# Side-chain changes in a minibinder against P53 and DNA damage-regulated protein 1

Target, P53 and DNA damage-regulated protein 1 from Chlamydomonadales: MGTTMLKLQDALSETERLGERFLDVRAQMVALDKQRQENREALTAVRKQQDDKVWLQRGSTGLWKLPKQRAIEHLEQDQKHIDQQLDELTRELKKLTALLADKGAGPAVGPGMLNAMLHLRDTEAERDSDDEDD

Starting minibinder, 86 residues: MKPIDPKDLEGLSDEELERRLREATAEAKAAVAASPAYAEEAEDAEGVLPFKNLPGRIIVLNDPEPDENGVPSPALVREFLRLLRR

Modelled complex:
């Protein structure tokens, strides 16, 4: 019983889930970009050291005294890993953006009827022929 | 290997800090030598100070006055603590 009501509830829940995932992906990307910037600063600092050894803190394991070249290798490896993660998250964010746009273009019930009565806020699709060049 | 809480080092005199650092360095070296999990990560490392409750920041330090036994100086640790609070 309530098959139509269950479909509406499922559509609203899915939109909310996608929105929550979108925000989570964006937050992860911001954090990774910050770490990438910190790694660039660390590489600059290591390369400026006069001694052939440096103390490096990364992650939660503590301070490690490493040869300068080893510290550089660790930081450069981290940079490559971060870049790969950012590329993956960028692709996911583009997919989420497209999925959310599809759901925002129409309500779960019927796109034209209810939206025409209420929607002057975001979707707008009110201009001639221009709807998808945006 | 017993990780150090950075807060426990705040306020220590130079003498007490030096004692704690010597003890922690010795324990870390023994733990690295005894553990296969740390041996790979510790390759080429000349010293380890295990800390806990660290933020995920990357910090680079130089120790201009290391102990002849490779024990980090109180000055290095005080600079580390200062940078953690930034």
């Amino acid at each position: 019983m309530g098959t139509t009501m269950l479909k509406l509830q499922d559509a609203l829940s899915e939109t909310e889930r996608l929105g929550e995932r979108f925000l989570d992906v964006r937050a992860q990307m911001v954090a990774l970009d910050k770490q990438r910037q910190e790694n660039r600063e660390a590489l600059t600092a290591v390369r400026k050291q006069q001694d052939d050894k440096v103390w490096l803190q990364r992650g939660s394991t503590g301070l490690w005294k490493l040869p300068k070249q080893r510290a550089i290798e660790h930081l450069e490896q981290d940079q490559k890993h971060i870049d790969q993660q950012l590329d993956e998250l960028t692709r996911e964010l583009k997919k989420l953006t497209a999925l959310l746009a599809d759901k925002g273009a129409g309500p779960a019930v019927g796109p034209g009827m209810l939206n025409a009565m209420l929607h002057l806020r975001d979707t707008e699709a009110e201009r001639d022929s221009d709807d998808e060049d945006d | 290997m017993k990780p150090i809480d950075p807060k426990d080092l705040e306020g220590l005199s130079d003498e007490e800090l030096e004692r704690r650092l010597r003890e922690a360095t010795a324990e870390a070296k023994a733990a690295v030598a005894a553990s296969p999990a740390y041996a790979e990560e510790a390759e080429d490392a000349e010293g380890v100070l295990p800390f806990k409750n660290l933020p995920g920041r990357i910090i680079v330090l130089n120790d201009p006055e290391p102990d002849e036994n490779g024990v980090p100086s109180p000055a290095l640790v005080r600079e580390f603590l200062r940078l953690l609070r930034r």

The site centered on the target's strands. The binder's first strand made backbone hydrogen bonds with target L63 and K65, and its second with target W55 and Q57. Around them, binder side chains met target W64 and reached helical residues, including A42, V46 and R70.

All structures and effects here came from computation, and none was measured in an assay. Each variant was built on the best design so far, the current lead, and compared with it.

## L61Y

Binder L61, in the second strand, paired its backbone with target W55 and rested its side chain on target L63. Under L61Y, predicted binding was far worse, so leucine stayed.

The variant could not be placed reliably on the target. A plausible reason is that the larger, stiffer tyrosine did not fit without disturbing the strand pairing.

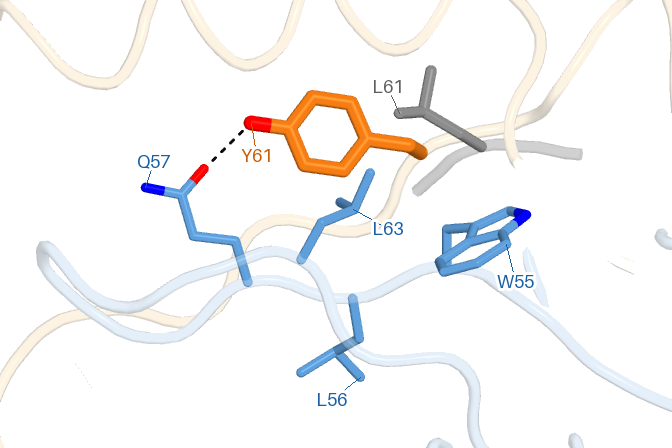
L61Y, with the old side chain in gray, the new one in orange, and target W55, L56, Q57 and L63 in blue. Here and below, any dashes link polar atoms that lie close in one sampled model; the text goes by what most predictions agree on, which may be fewer bonds.

## F80D

Binder F80, in the third helix, also lay against target L63. The computed effect of F80D was unfavorable, and the change was dropped.

No dependable binding geometry emerged. Aspartate probably removed nonpolar cover from the target leucine and put a charge where it was costly to bury.

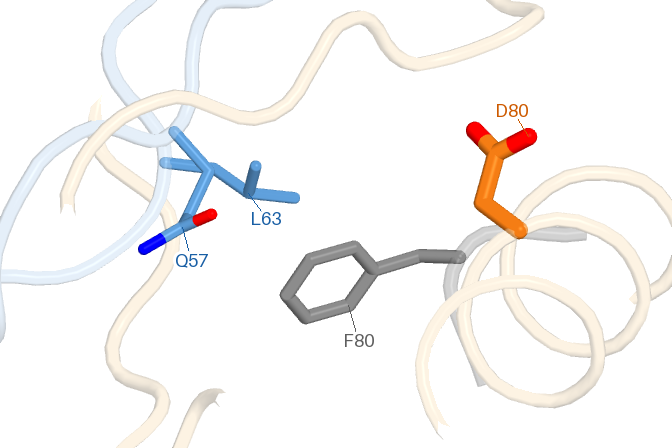
F80D, overlaid on the earlier design's pose, with target Q57 and L63.

## F80Y

This change added a hydroxyl to the same binder ring over target L63. The predicted result was parity with the current lead, which kept F80.

Y80 held the leucine contact and also touched and hydrogen-bonded to target Q57. The new bond may have only repaid the cost of taking the hydroxyl out of water.

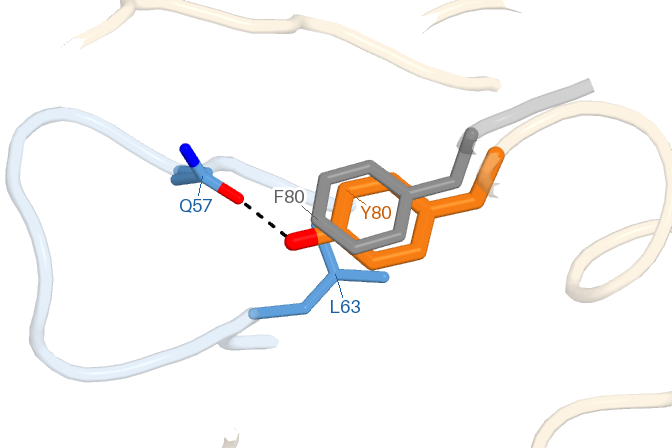
F80Y beside target Q57 and L63.

## R57Q/F80W

Binder R57, in a loop, hydrogen-bonded through its backbone to target Q57, while binder F80 covered target L63. The modelled complex with R57Q/F80W was likely no different in strength from the current lead's, and neither change was kept.

W80 still met target L63, but the new glutamine only grazed target E38 and Q57. Binder V32 and Y38 gained contact with target W64, while other contacts went, including binder I58 with target L75. Position 80 seemed to tolerate a larger ring, although the two changes could have offset each other.

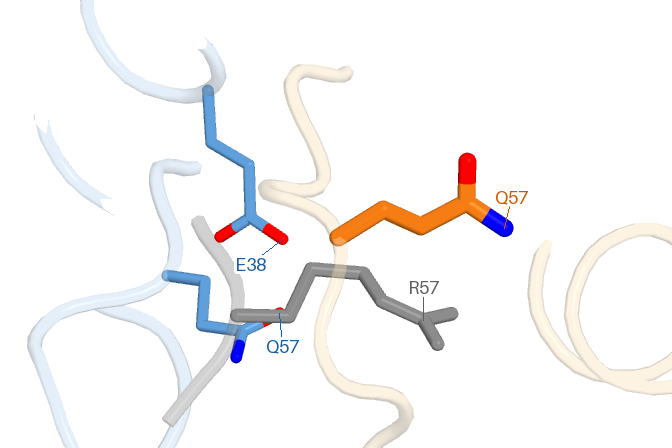
Binder R57Q with target E38 and Q57.

## D44Y

Binder D44, in the second helix, touched target P67 and formed a salt bridge with target R70. The short version for D44Y: likely better binding, as predicted. It became the current lead.

Y44 gave up the salt bridge, lay across target L66, P67 and R70, and hydrogen-bonded to target H74. Binder V32 and Y38 also reached target W64, while binder A42 left it. Broader packing may have helped, as may the removal of aspartate, which forms helices poorly and is costly to desolvate.

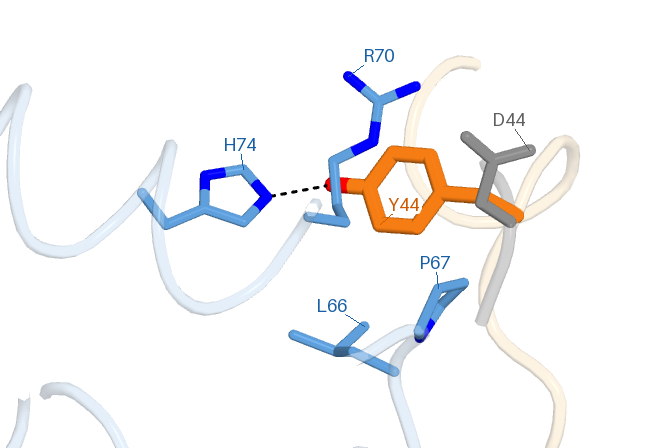
D44Y with target L66, P67, R70 and H74.

## Y44Q

Glutamine next replaced the binder tyrosine spanning target L66, P67, R70 and H74. Under Y44Q, predicted binding was essentially unaffected, and Y44 stayed.

Q44 touched only target R70, and binder F51 gained a backbone hydrogen bond with target T61. Since a neutral residue with less contact did about as well, the earlier gain may have owed more to losing aspartate than to adding a ring.

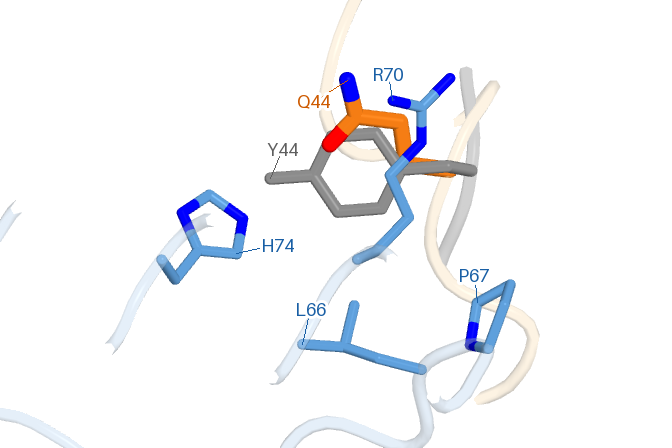
Y44Q with target L66, P67, R70 and H74.

## V48L

Binder V48 sat in the first strand, against target W64. The computed effect of V48L was strongly unfavorable, so valine was retained.

There was no trustworthy complex to inspect. Leucine is longer and lacks the beta branching that suits valine to strands, so it may have crowded the tryptophan or unsettled the pairing on either side.

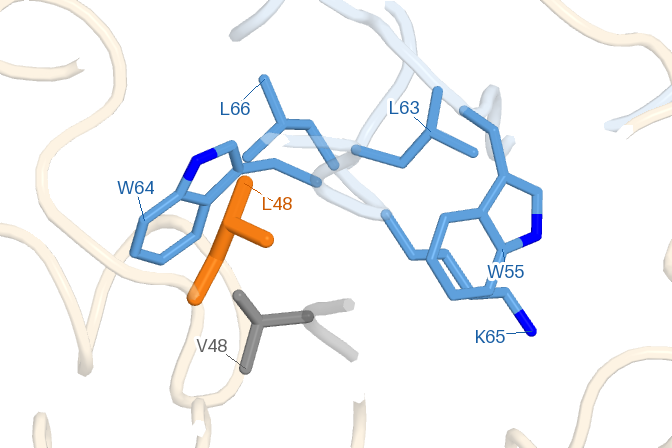
V48L, overlaid on the earlier design's pose, with target W55, L63, W64, K65 and L66.

## I59V

Binder I59, in the second strand, paired backbone to backbone with target Q57. For I59V, the predicted result was a loss relative to the current lead, which kept isoleucine.

V59 made the same hydrogen bond, so the target contacts did not explain the loss.

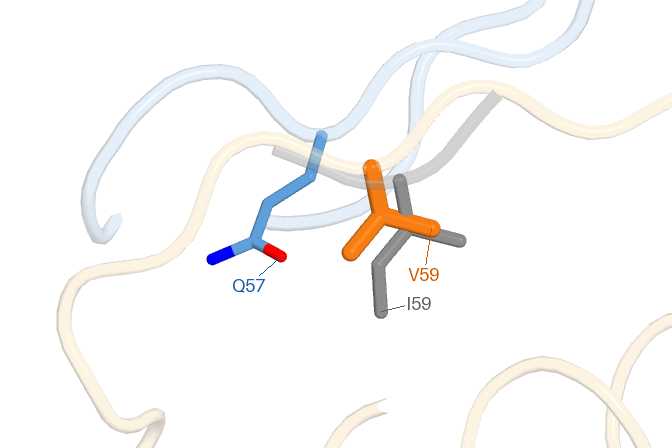
I59V beside target Q57.

## I58P

Binder I58, in the loop just before the second strand, touched target N39 and L75. The modelled complex with I58P was likely tighter, and the current lead became D44Y/I58P.

P58 settled against target E38, A42 and L75. Binder R57 also reached target E38, and binder F51 formed a backbone hydrogen bond with target T61. Proline restricts its own backbone, so it may have held the loop in a suitable shape while offering a compact nonpolar ring to the target's helical surface.

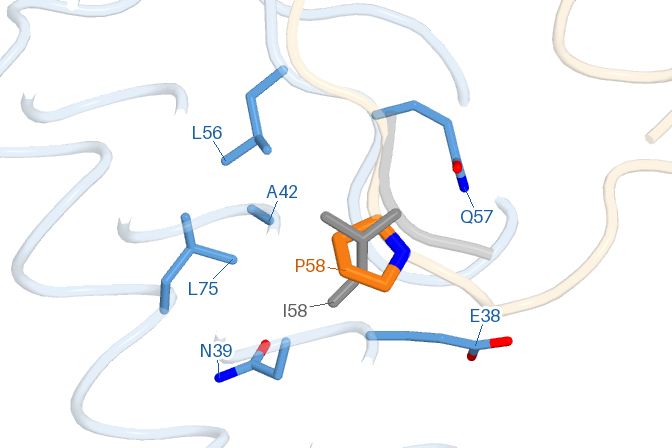
I58P with target E38, N39, A42, L56, Q57 and L75.

## G47D

Binder G47, in the first strand, made a backbone hydrogen bond with target K65. In short, G47D was expected to bind far worse, and it was discarded.

The prediction gave no reliable bound arrangement. This stretch of strand may have had no room for a side chain, especially a charged one, or may have needed backbone angles that favor glycine.

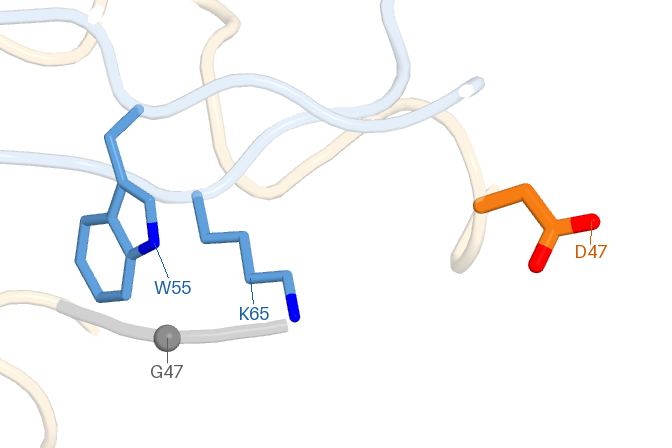
G47D, overlaid on the earlier design's pose, with target W55 and K65.

## V71L

Binder V71 lay in a loop and only brushed target W55. Under V71L, computed binding was about the same, and valine stayed.

L71 made no persistent contact with the target, which suggested a position too peripheral for the extra carbon to matter.

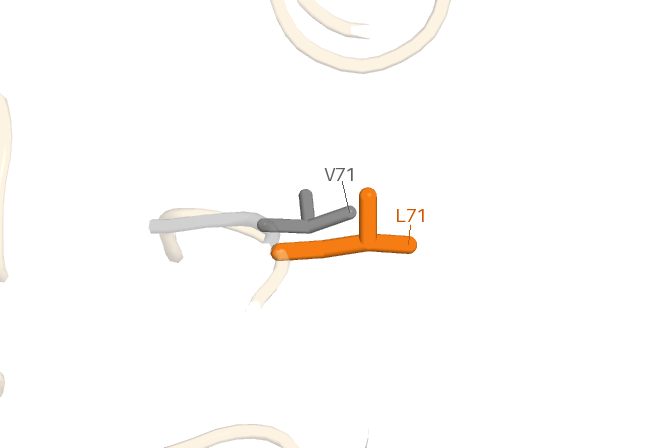
V71L, with no target residue near enough to be drawn.

## P50E

Binder P50, in the loop after the first strand, had only marginal contact with target T61 and G62. The predicted effect of P50E was strongly unfavorable, so proline remained.

The variant had no well-defined position on the target. Proline's role was probably structural, perhaps orienting its binder neighbors L49 and F51, though the added charge could also have hurt. Sparse target contact did not make a residue safe to replace.

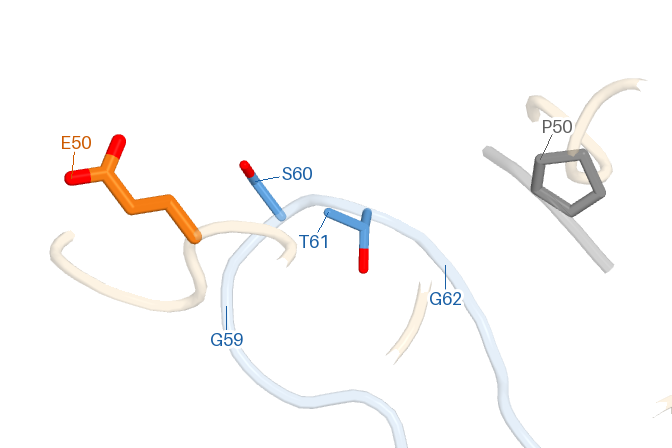
P50E, overlaid on the earlier design's pose, with target G59, S60, T61 and G62.

## D63L

Binder D63, in the loop after the second strand, skimmed target W55. The computed result for D63L was parity with the current lead, and the change was not adopted.

The new leucine found no lasting partner. Binder L61 gained contact with target W55, while binder F51 lost its bond to target T61. Added hydrophobicity apparently offered little without a surface to rest on.

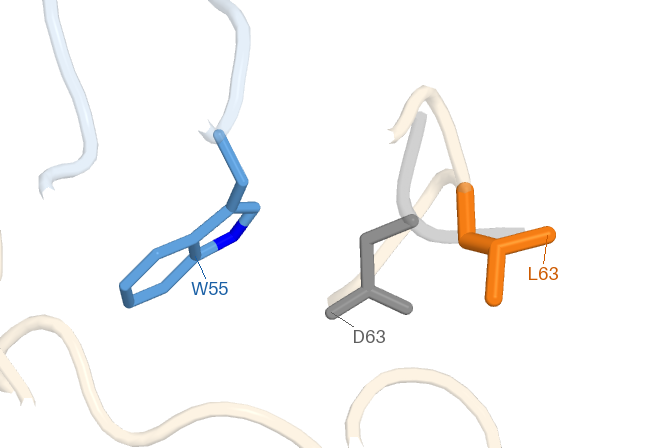
Binder D63L near target W55.

## P55D/F80Y

In the current lead, binder loop residue P55 hydrogen-bonded through its backbone to target Q57, and binder F80 touched target Q57 and L63. The modelled complex with P55D/F80Y was likely tighter, and both changes were carried forward.

D55 had no stable target contact, whereas Y80 kept the ring's packing and added a hydrogen bond to target Q57. The loop's contacts shifted too: binder F51 and N53 engaged target Q57, binder L54 left it, and F51 let go of target T61 and G62. Binder L49 gained packing against target L63.

Reorganization around the target glutamine may explain the gain. F80Y alone had been neutral in the starting design and P55D was never tried alone, so neither could take sole credit.

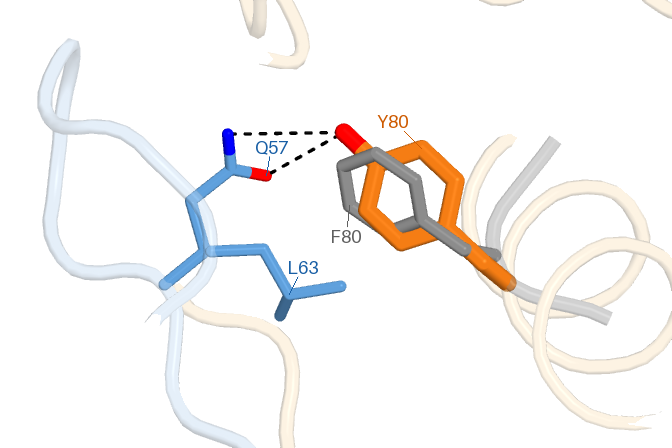
F80Y from the P55D/F80Y variant, with target Q57 and L63.

## V48S

Here a small polar residue replaced the binder valine against target W64. The short version for V48S: likely worse binding in the prediction. Valine stayed.

S48 still touched the tryptophan, but presumably offered less nonpolar surface and less support for the strand. Together with V48L, this suggested that both valine's shape and its hydrophobicity mattered.

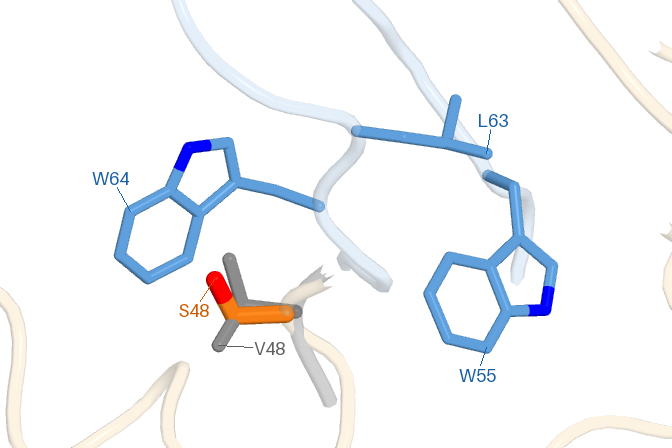
V48S with target W55, L63 and W64.

## Y44Q/N62I

Binder Y44 lay against target L66 and R70 and hydrogen-bonded to target H74. Binder N62, just past the second strand, hydrogen-bonded to target Q49. Under Y44Q/N62I, predicted binding was far worse, and both changes were dropped.

Q44 made only glancing contact, while I62 touched target Q49 and V54 without the hydrogen bond. Packing was also lost between binder L49 and target L63, and between binder V60 and target A45. Because Y44Q had been neutral earlier, losing the polar asparagine was the likelier cause, but N62I was not isolated and the lead had since changed.

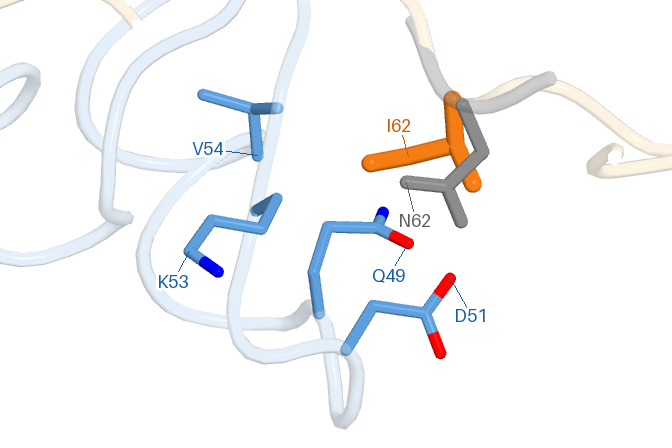
N62I with target Q49, D51, K53 and V54.

## E41D

Binder E41, in the second helix, leaned on target W64. The computed effect of E41D was unfavorable, so glutamate was kept.

D41 still touched the tryptophan and even added a hydrogen bond to target H74, so the contacts alone did not account for the loss. The shorter side chain may have covered the ring less well or weakened the helix.

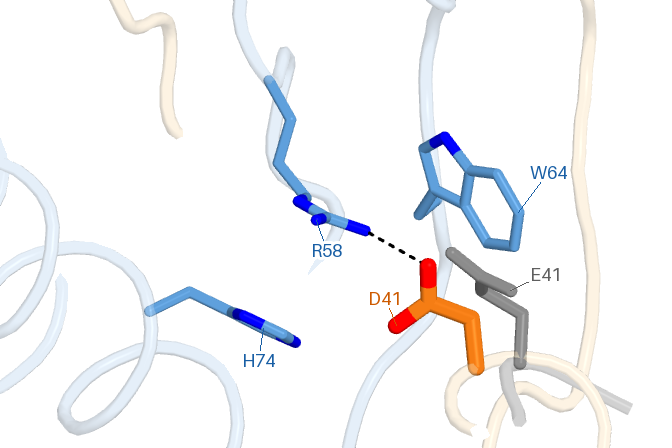
E41D with target R58, W64 and H74.

## P58A

Binder P58 now rested against target E38, N39 and A42. For P58A, the predicted result was a loss relative to the current lead, which kept proline.

A58 scarcely reached the target, and binder L49 lost its packing against target L63. With both the larger isoleucine and the smaller alanine faring worse, proline's ring shape and backbone restraint seemed more important than size alone.

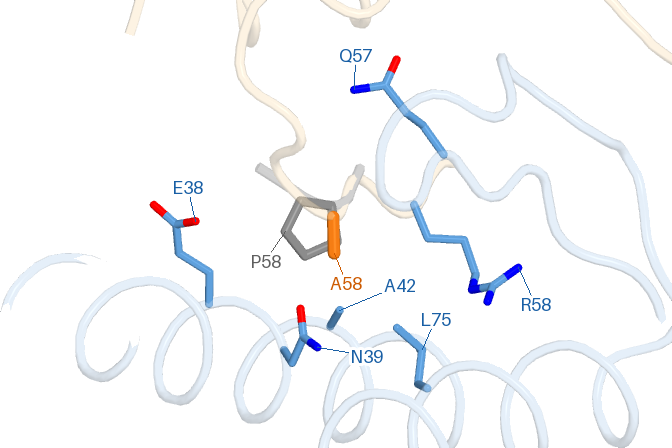
P58A with target E38, N39, A42, Q57, R58 and L75.

## The final design: D44Y/P55D/I58P/F80Y

The best design overall was predicted to bind far better than the starting one, with a confidently modelled interface.

Final sequence: MKPIDPKDLEGLSDEELERRLREATAEAKAAVAASPAYAEEAEYAEGVLPFKNLDGRPIVLNDPEPDENGVPSPALVREYLRLLRR

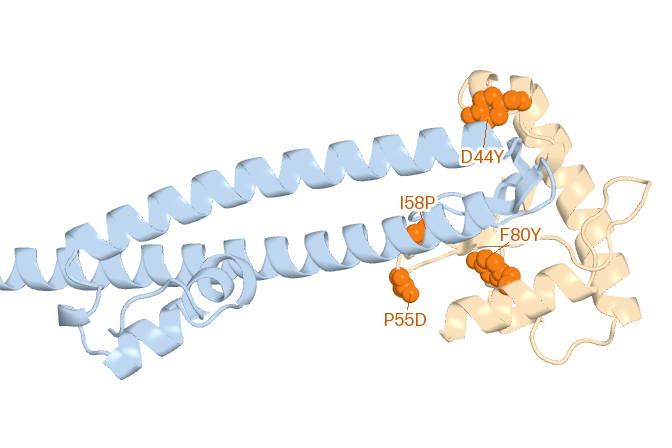
The whole final complex, with the target in pale blue, the binder in pale orange, and side chains that differ from the start as orange spheres.

## What this target wants from a binder

The predictions favored backbone pairing of binder E46, G47 and L49 with target K65 and L63, and of binder I59 and L61 with target Q57 and W55. In and beside those strands, they preferred glycine at binder position 47, valine at 48 against target W64, proline at 50, isoleucine at 59 and leucine at 61.

Around that core, they favored proline at binder position 58, glutamate over aspartate at 41, and an uncharged residue at 44, either tyrosine or, in one background, glutamine. Position 80 suited an aromatic ring over target L63, with the best result from tyrosine alongside binder D55. A hydrogen-bonding residue at 62 was probably worth keeping for target Q49.

The predictions argued against extra bulk at binder positions 48 and 61, smaller side chains at 48, 58 and 59, and acidic residues at 47, 50 and 80. Leucine at the peripheral binder positions 63 and 71 brought no expected benefit.